# Refining a minibinder against a bacterial four-helix bundle protein

The target is a four-helix bundle protein from bacteria, and the binder is a helical miniprotein of 74 residues.

Target sequence: MSKVTTHLDLDVYKKAFESAMLIFRLSKAFPKEETYSLTDQVRRSSRSVCANLAEAWRKRRYEAAFIAKPSDVEAEAAETQVWLEFAVKCEYMPKDEAANLYQSYHEVLRTVVGMINHPETWVLPGARA

Starting binder sequence: MSEEEREIEEAERLLEEMAREPERFDEAAVGRILERVKELLRNASSADARARIRELLRRAYFVRGDFIEERRRR

In silico complex, binder last:
Amino acid sequence: MSKVTTHLDLDVYKKAFESAMLIFRLSKAFPKEETYSLTDQVRRSSRSVCANLAEAWRKRRYEAAFIAKPSDVEAEAAETQVWLEFAVKCEYMPKDEAANLYQSYHEVLRTVVGMINHPETWVLPGARA
Amino acid sequence: MSEEEREIEEAERLLEEMAREPERFDEAAVGRILERVKELLRNASSADARARIRELLRRAYFVRGDFIEERRRR
């Protein structure tokens, strides 16, 4: 039995979750005036990456639904990277921490693009279009 | 030129205008472009188109971020 889709999904999910938790911790130091702006935006988008990855994994039984959800992950990961750039430019986050997070979301993006381009390796055997 | 290419070019032109002359637009206009670019991404016809659309999406979020920060500083 192949474990590729299950195991790889777990790794990309763990990376996204750890990144979201780090963003939560670092954003505690963001100024209070950002509570309902940058802080809210970056926390929301990073958590949505996790939620959409979990949904994509659950939908791998249905090829069409599986293909659609990785695009949503792609969009949320890109949004998170933009908010990290704002956090650095506003000097709310150390550059090295932001660079590590940015790279983490780049890896999530690369994995998700691979899912979109090669859905046959991720959809469960026996799934029907 | 395909409909997808036409839509990509129109979004690109509008986002450039928003960056250059932000006072002509409001946050709702940026939100509408964001939703159009996200739909383009979901329906991207090729890997090359997807990469272009993803860059547009980044540009749209940068523009929105500028509006959000301008509103906050106000």

The site is mostly helical and combines acidic residues, including Glu33, Glu34, Asp72, Glu74, Glu79 and Glu85, with nonpolar ones such as Ala75, Val82 and Phe86. The binder meets it mainly through helix 3, with help from helix 2.

All structures and binding outcomes here are computed from models, not measured. Each variant is compared with the reference, the best design so far, and every edit is in the binder.

## R50A + L57F

The R50A + L57F substitutions sharply reduce predicted affinity for the target. In the reference, binder Arg50 forms a salt bridge with target Glu74 and touches Ile116, while binder Leu57 rests on target Ala75. Alanine removes the charge and phenylalanine adds bulk. No reliable complex emerges, and either edit could be responsible.

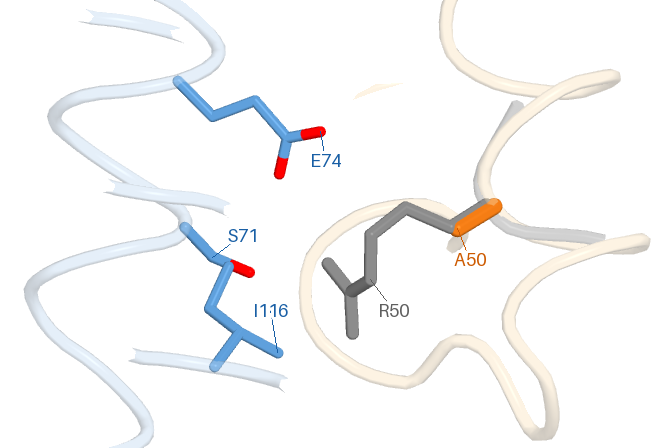
R50A overlaid on the reference pose near target Ser71, Glu74 and Ile116, with the old side chain gray, the new one orange and target residues blue. The close-ups each come from a single predicted structure, whose polar contacts are dashed; a bond that most other predictions lack is treated as absent in the text.

## L41S + L57F

L41S + L57F is probably far looser than the reference, according to the model. Binder Leu41, on helix 2, covers target Glu74 and Ala75. Serine offers much less nonpolar surface, while the other residue touching Ala75 grows larger. The binder's placement becomes uncertain.

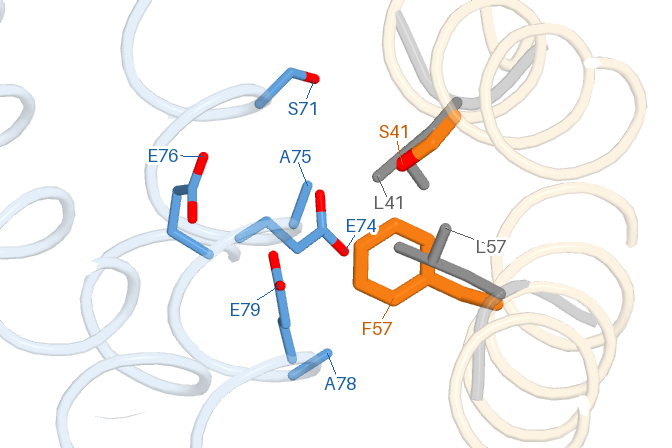
L41S and L57F overlaid on the reference pose near target Glu74, Ala75 and Ala78.

## L57F + E69H

For the L57F + E69H variant, predicted affinity declines steeply. Binder Glu69 lies near the like charge of target Glu34, which histidine should relieve, yet no dependable pose results. Suspicion falls on the recurring L57F: a ring may not fit where leucine meets target Ala75.

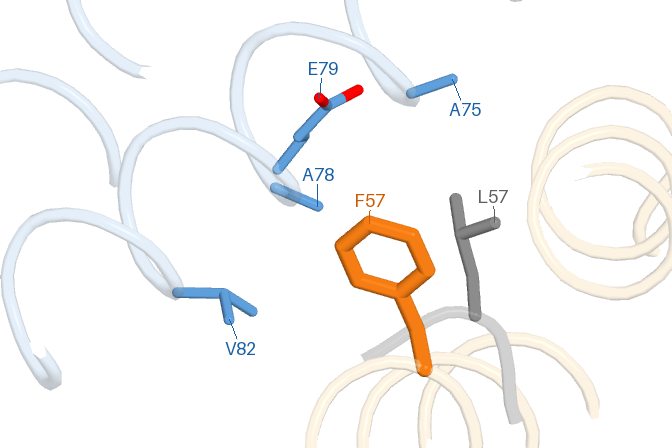
L57F beside target Ala75, Ala78, Glu79 and Val82.

## R42E + R50Q

R42E + R50Q seems to diminish affinity greatly in the model. Binder Arg42 and Arg50 pair with target Asp72 and Glu74, respectively. Reversing one charge and neutralizing the other leaves no convincing complex, which suggests that this acidic patch needs positive partners.

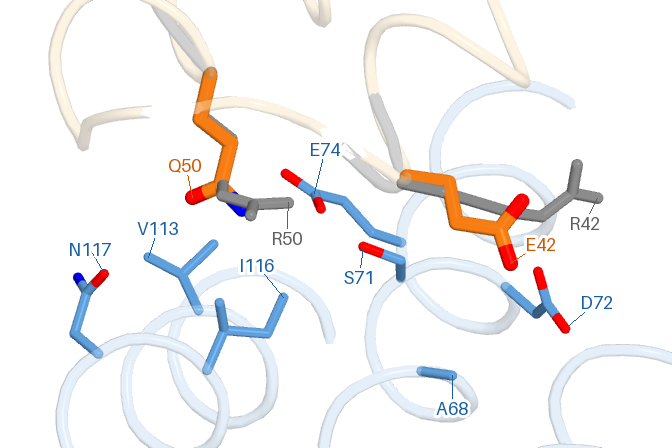
R42E and R50Q overlaid on the reference pose near target Ser71, Asp72 and Glu74.

## R54Y + L57F + I68V

Applied to the reference, R54Y + L57F + I68V strongly disfavors predicted binding. Tyrosine cannot keep binder Arg54's salt bridge to target Glu74, and valine shortens binder Ile68, which lies against target Ser37 and Gln41. The pose is unresolved, and with L57F present again, the other edits cannot be judged. The starting design remains the reference.

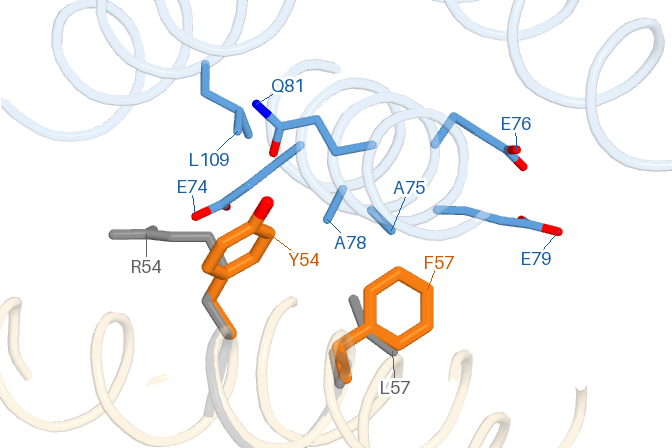
R54Y and L57F overlaid on the reference pose near target Glu74, Ala75, Ala78 and Leu109.

## N43G + R64L

The N43G + R64L variant is expected to gain affinity for the target. Neither binder Asn43 nor Arg64 makes a persistent target contact, and Gly43 makes none either. Leu64, however, packs against target Trp83, whose broad ring suits a nonpolar partner. That contact plausibly outweighs the loss of the hydrogen bond from binder Arg58 to target Tyr102, although R64L is not tested alone. Both edits enter the reference.

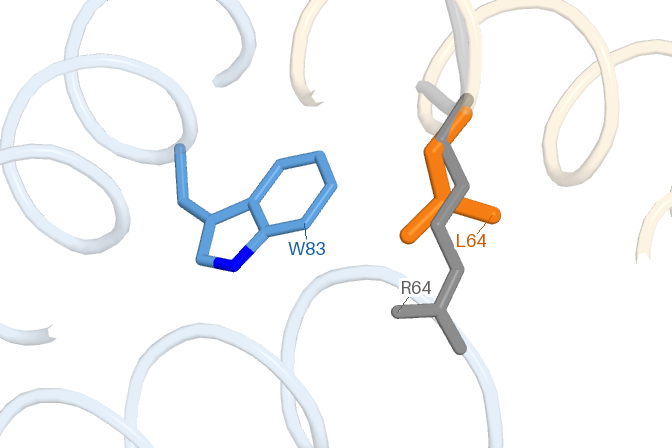
R64L beside target Trp83.

## R58H + Y61M + F62I

The R58H + Y61M + F62I substitutions markedly reduce computed affinity. Binder Arg58, Tyr61 and Phe62 all surround target Val82. Tyr61 also touches Trp83 and hydrogen-bonds to Glu79, while Phe62 covers Glu85 and Phe86. Reshaping this whole cluster probably spoils the central fit, and the model finds no trustworthy pose.

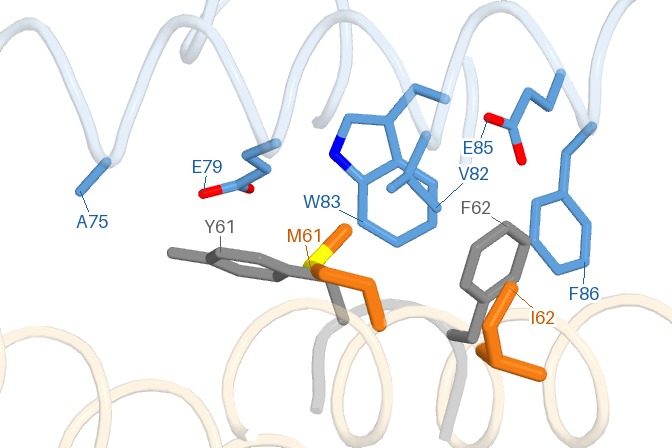
Y61M and F62I near target Glu79, Val82, Trp83 and Phe86.

## Y61F + I68M

Y61F + I68M is predicted to be much looser than the reference. Binder Phe61 still packs against target Glu79 and Val82 but loses tyrosine's hydrogen bond to Glu79 and its contact with Trp83. Binder Met68 retains isoleucine's partners, target Ser37 and Gln41, and binder Arg58 regains its bond to target Tyr102. These modest shifts do not readily explain so large a drop.

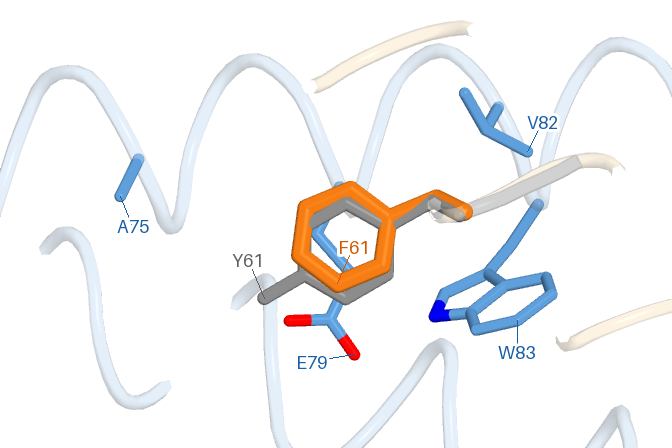
Y61F near target Glu79, Val82 and Trp83.

## L41F + R54F + D66N

For the L41F + R54F + D66N variant, predicted affinity improves. Binder Phe54 gives up arginine's salt bridge to target Glu74 but still packs against that residue and now reaches Ala78 and Leu109. Covering this nonpolar patch may be worth more than an exposed ion pair, though the edits are not separated.

Binder Phe41 keeps leucine's contacts with target Ser71 and Glu74 while releasing Ala75, and binder Asn66 only grazes target Phe86, as aspartate did. Elsewhere, binder Arg50 stops packing against target Glu74, and binder Arg58 exchanges its contact with target Val82 for a hydrogen bond to Tyr102. All three edits are carried forward.

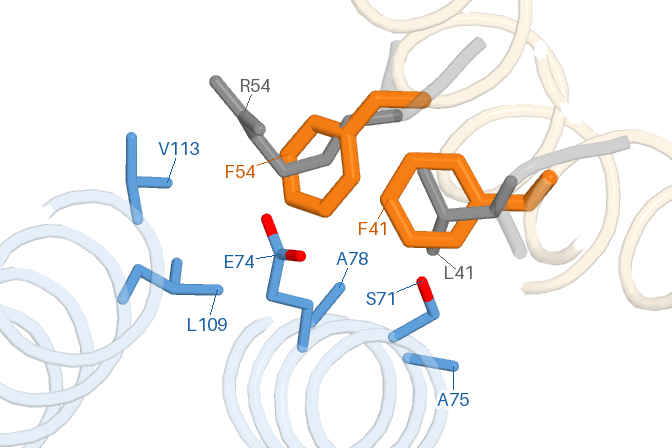
R54F and L41F near target Ser71, Glu74, Ala78 and Leu109.

## F62Y + E69D

F62Y + E69D seems to diminish modeled affinity. Binder Tyr62 gains a hydrogen bond to target Lys89 and stays on Phe86, but loses phenylalanine's packing against Val82 and Glu85. Binder Asp69 no longer sits near the like charge of target Glu34, but it also loses touch with Phe86. The new bond apparently does not repay the lost packing.

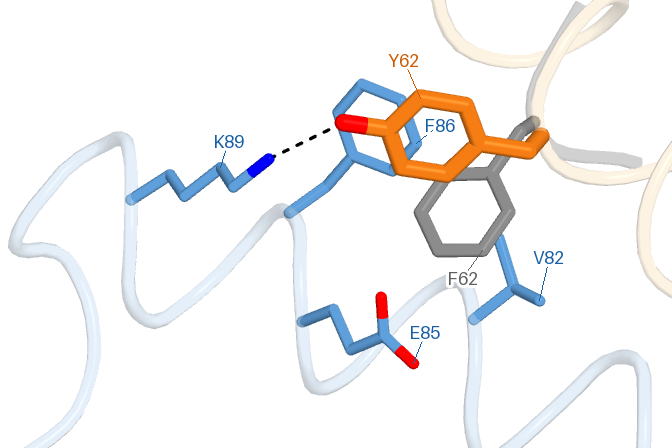
F62Y near target Val82, Glu85, Phe86 and Lys89.

## Y61K + G65R

Applied to the reference, Y61K + G65R heavily disfavors computed binding. Lysine could pair with target Glu79, but it lacks the ring that binder Tyr61 lays against Val82. Binder Gly65 just brushes target Trp83 and Phe86, where arginine may have too little room. No credible pose is available to check either idea.

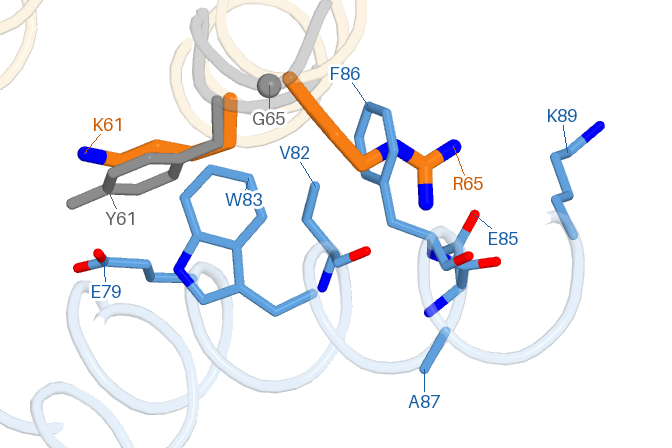
Y61K and G65R overlaid on the reference pose near target Glu79, Val82, Trp83 and Phe86.

## F41E + G65L

The F41E + G65L variant is expected to lose much of its affinity, and it yields no settled complex. Replacing binder Phe41 with glutamate puts a negative charge beside target Glu74. Leucine at binder position 65 suits target Trp83 and Phe86 chemically but, like arginine, may crowd them.

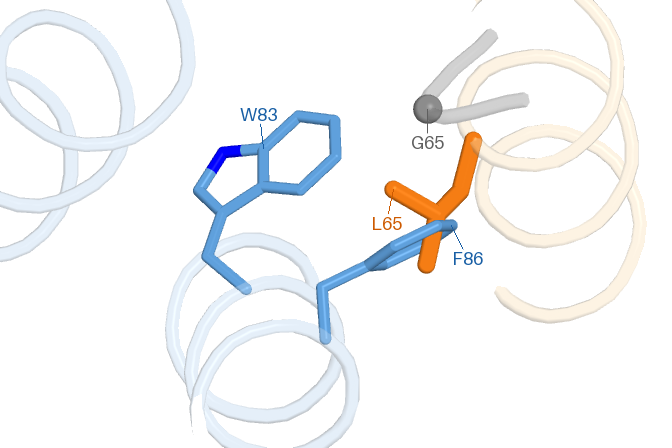
G65L overlaid on the reference pose near target Trp83 and Phe86.

## F62H + I68M

The F62H + I68M substitutions enhance predicted affinity for the target. Binder His62 stays against target Val82, gives up Phe86 and hydrogen-bonds to Glu85, which phenylalanine could only touch. Binder Met68 keeps target Ser37 and Gln41 and extends to Trp83, a contact absent when I68M accompanied Y61F. A small polar ring and a longer, flexible side chain may each suit their surroundings better. Both edits join the reference.

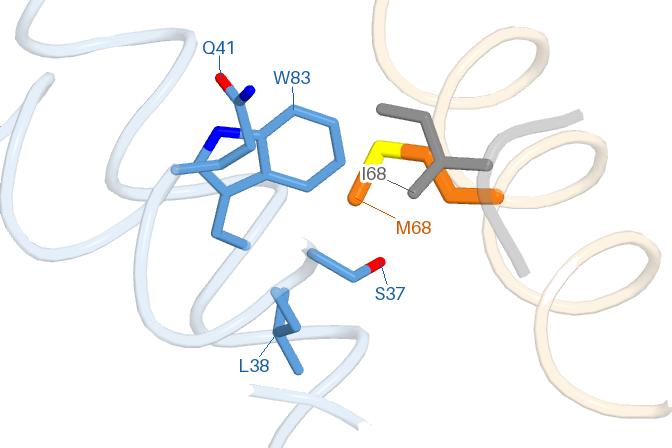
I68M near target Ser37, Leu38, Gln41 and Trp83.

## F41Y + H62M + E69P

F41Y + H62M + E69P is probably far looser than the reference in the model. Binder Tyr41 keeps its packing and adds a hydrogen bond to target Glu74. Binder Met62 touches target Val82 and Phe86 but loses the bond to Glu85.

Binder Pro69 drops glutamate's faint contacts with target Phe86 and Cys90 and may distort helix 3. Consistent with that, binder Arg72 loses its packing against target Glu33 and Glu34 and its salt bridge to Glu34, while binder Glu70 and Arg71 move into contact with that patch.

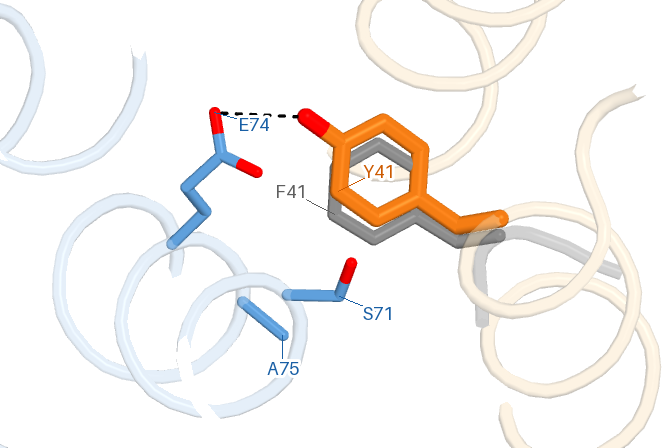
F41Y near target Ser71, Glu74 and Ala75.

## R58F + Y61E + L64I

For the R58F + Y61E + L64I variant, computed affinity falls sharply, with no reliable pose. Binder Arg58 now touches target Ala78 and hydrogen-bonds to Gln81, a bond phenylalanine cannot make. Glutamate in place of binder Tyr61 would face the like charge of target Glu79, and isoleucine reshapes binder Leu64's contact with target Trp83. Any of these could contribute.

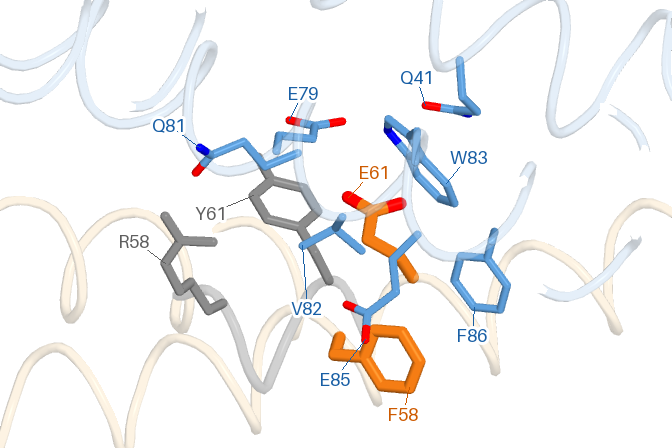
Y61E and R58F near target Glu79, Gln81, Val82 and Trp83.

## A51S + Y61F

A51S + Y61F seems to leave predicted affinity about intact. Binder position 51 has no lasting target contact as either alanine or serine. Binder Phe61 loses the hydrogen bond to target Glu79 but still packs against Glu79 and Val82, suggesting that the ring matters more than the hydroxyl in this reference. Neither edit is kept.

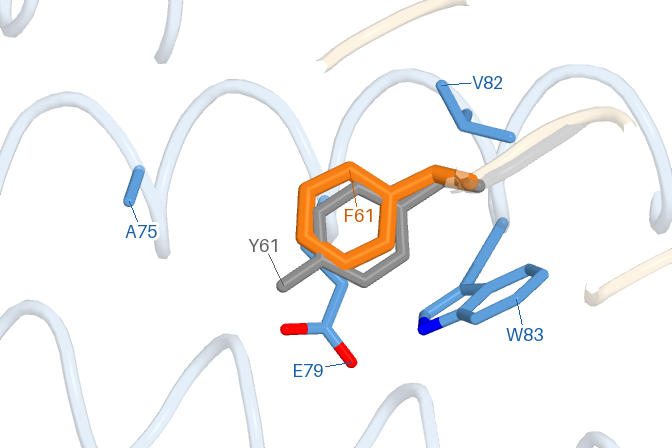
Y61F beside target Ala75, Glu79 and Val82.

## S46T + E70R

Applied to the reference, S46T + E70R is roughly neutral for modeled binding. Binder position 46 lies in a loop and position 70 on helix 3, and neither steadily engages the target before or after. Even a charge reversal appears to count for little without a partner. The reference stands.

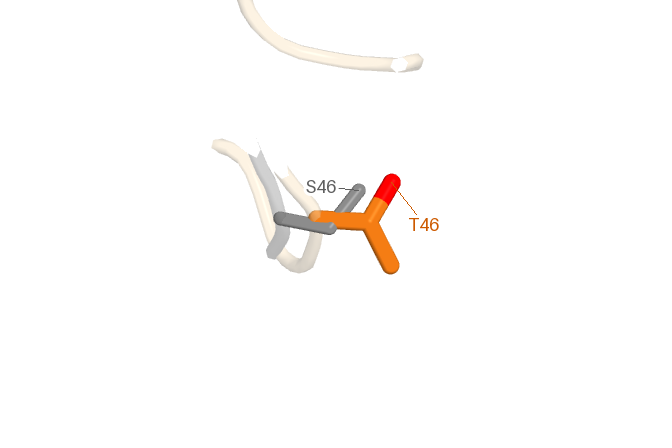
S46T, with no target residue close enough to be drawn.

## F54Y + Y61F + R72Y

The F54Y + Y61F + R72Y variant is expected to lose affinity by a wide margin, and its pose is uncertain. Tyrosine adds a hydroxyl where binder Phe54 meets target Ala78 and Leu109, and cannot replace binder Arg72's salt bridges to target Glu33 and Glu34. Since this reference tolerates Y61F alongside A51S, the new tyrosines are the likelier causes.

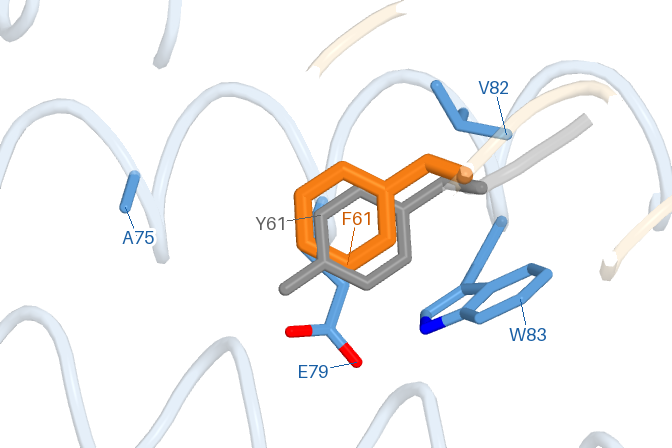
Y61F near target Ala75, Glu79, Val82 and Trp83.

## Y61F + E69L

The Y61F + E69L substitutions are about neutral for predicted affinity. Binder Phe61 again keeps its packing against target Glu79 and Val82 without the hydrogen bond. Binder Leu69 settles against target Phe86, which glutamate only skims, but the pair brings no clear gain and is not adopted.

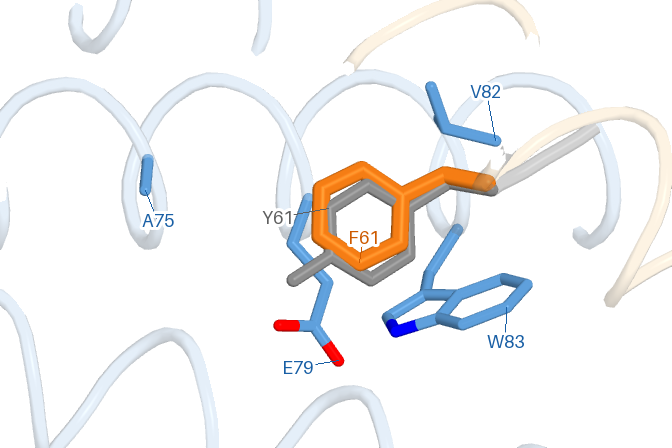
Y61F next to target Glu79 and Val82.

## The final design

The best design combines N43G + R64L, L41F + R54F + D66N and F62H + I68M. It is predicted to bind far better than the starting design, with a confidently modeled interface.

Final binder sequence: MSEEEREIEEAERLLEEMAREPERFDEAAVGRILERVKELFRGASSADARARIFELLRRAYHVLGNFMEERRRR

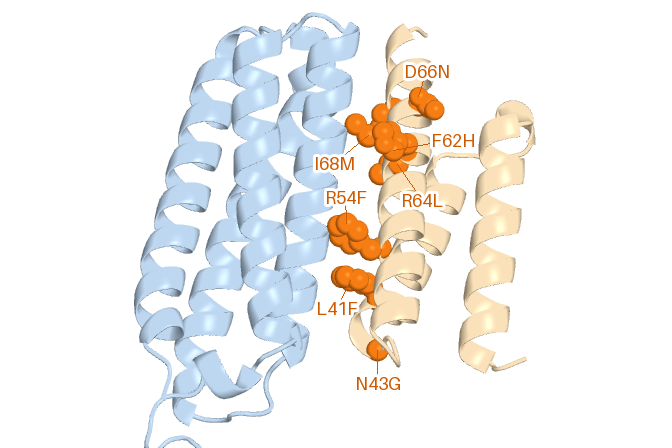
The final complex, with the target pale blue, the binder pale orange and side chains that differ from the start as orange spheres.

## What this target wants

The predictions favor nonpolar packing along helix 3, flanked by positive charge, though combined edits leave individual preferences tentative. Binder Arg42 and Arg50 meet target Asp72 and Glu74 at one end, and binder Arg72 meets target Glu33 and Glu34 at the other.

Between them, the favored binder has Phe41 against target Ser71 and Glu74, Phe54 over Ala78 and Leu109, Leu57 on Ala75, and an aromatic ring at position 61 against Glu79 and Val82. Binder Leu64 and Met68 cover target Trp83, while binder Arg58 and His62 hydrogen-bond to target Gln81 and Glu85, respectively.

The predictions argue against removing the flanking arginines, placing acids at binder positions 41, 42 or 61, adding bulk at 57 or 65, using tyrosine at 54, or putting proline in helix 3. They also suggest that an added hydrogen bond is no sure gain when nearby packing is lost.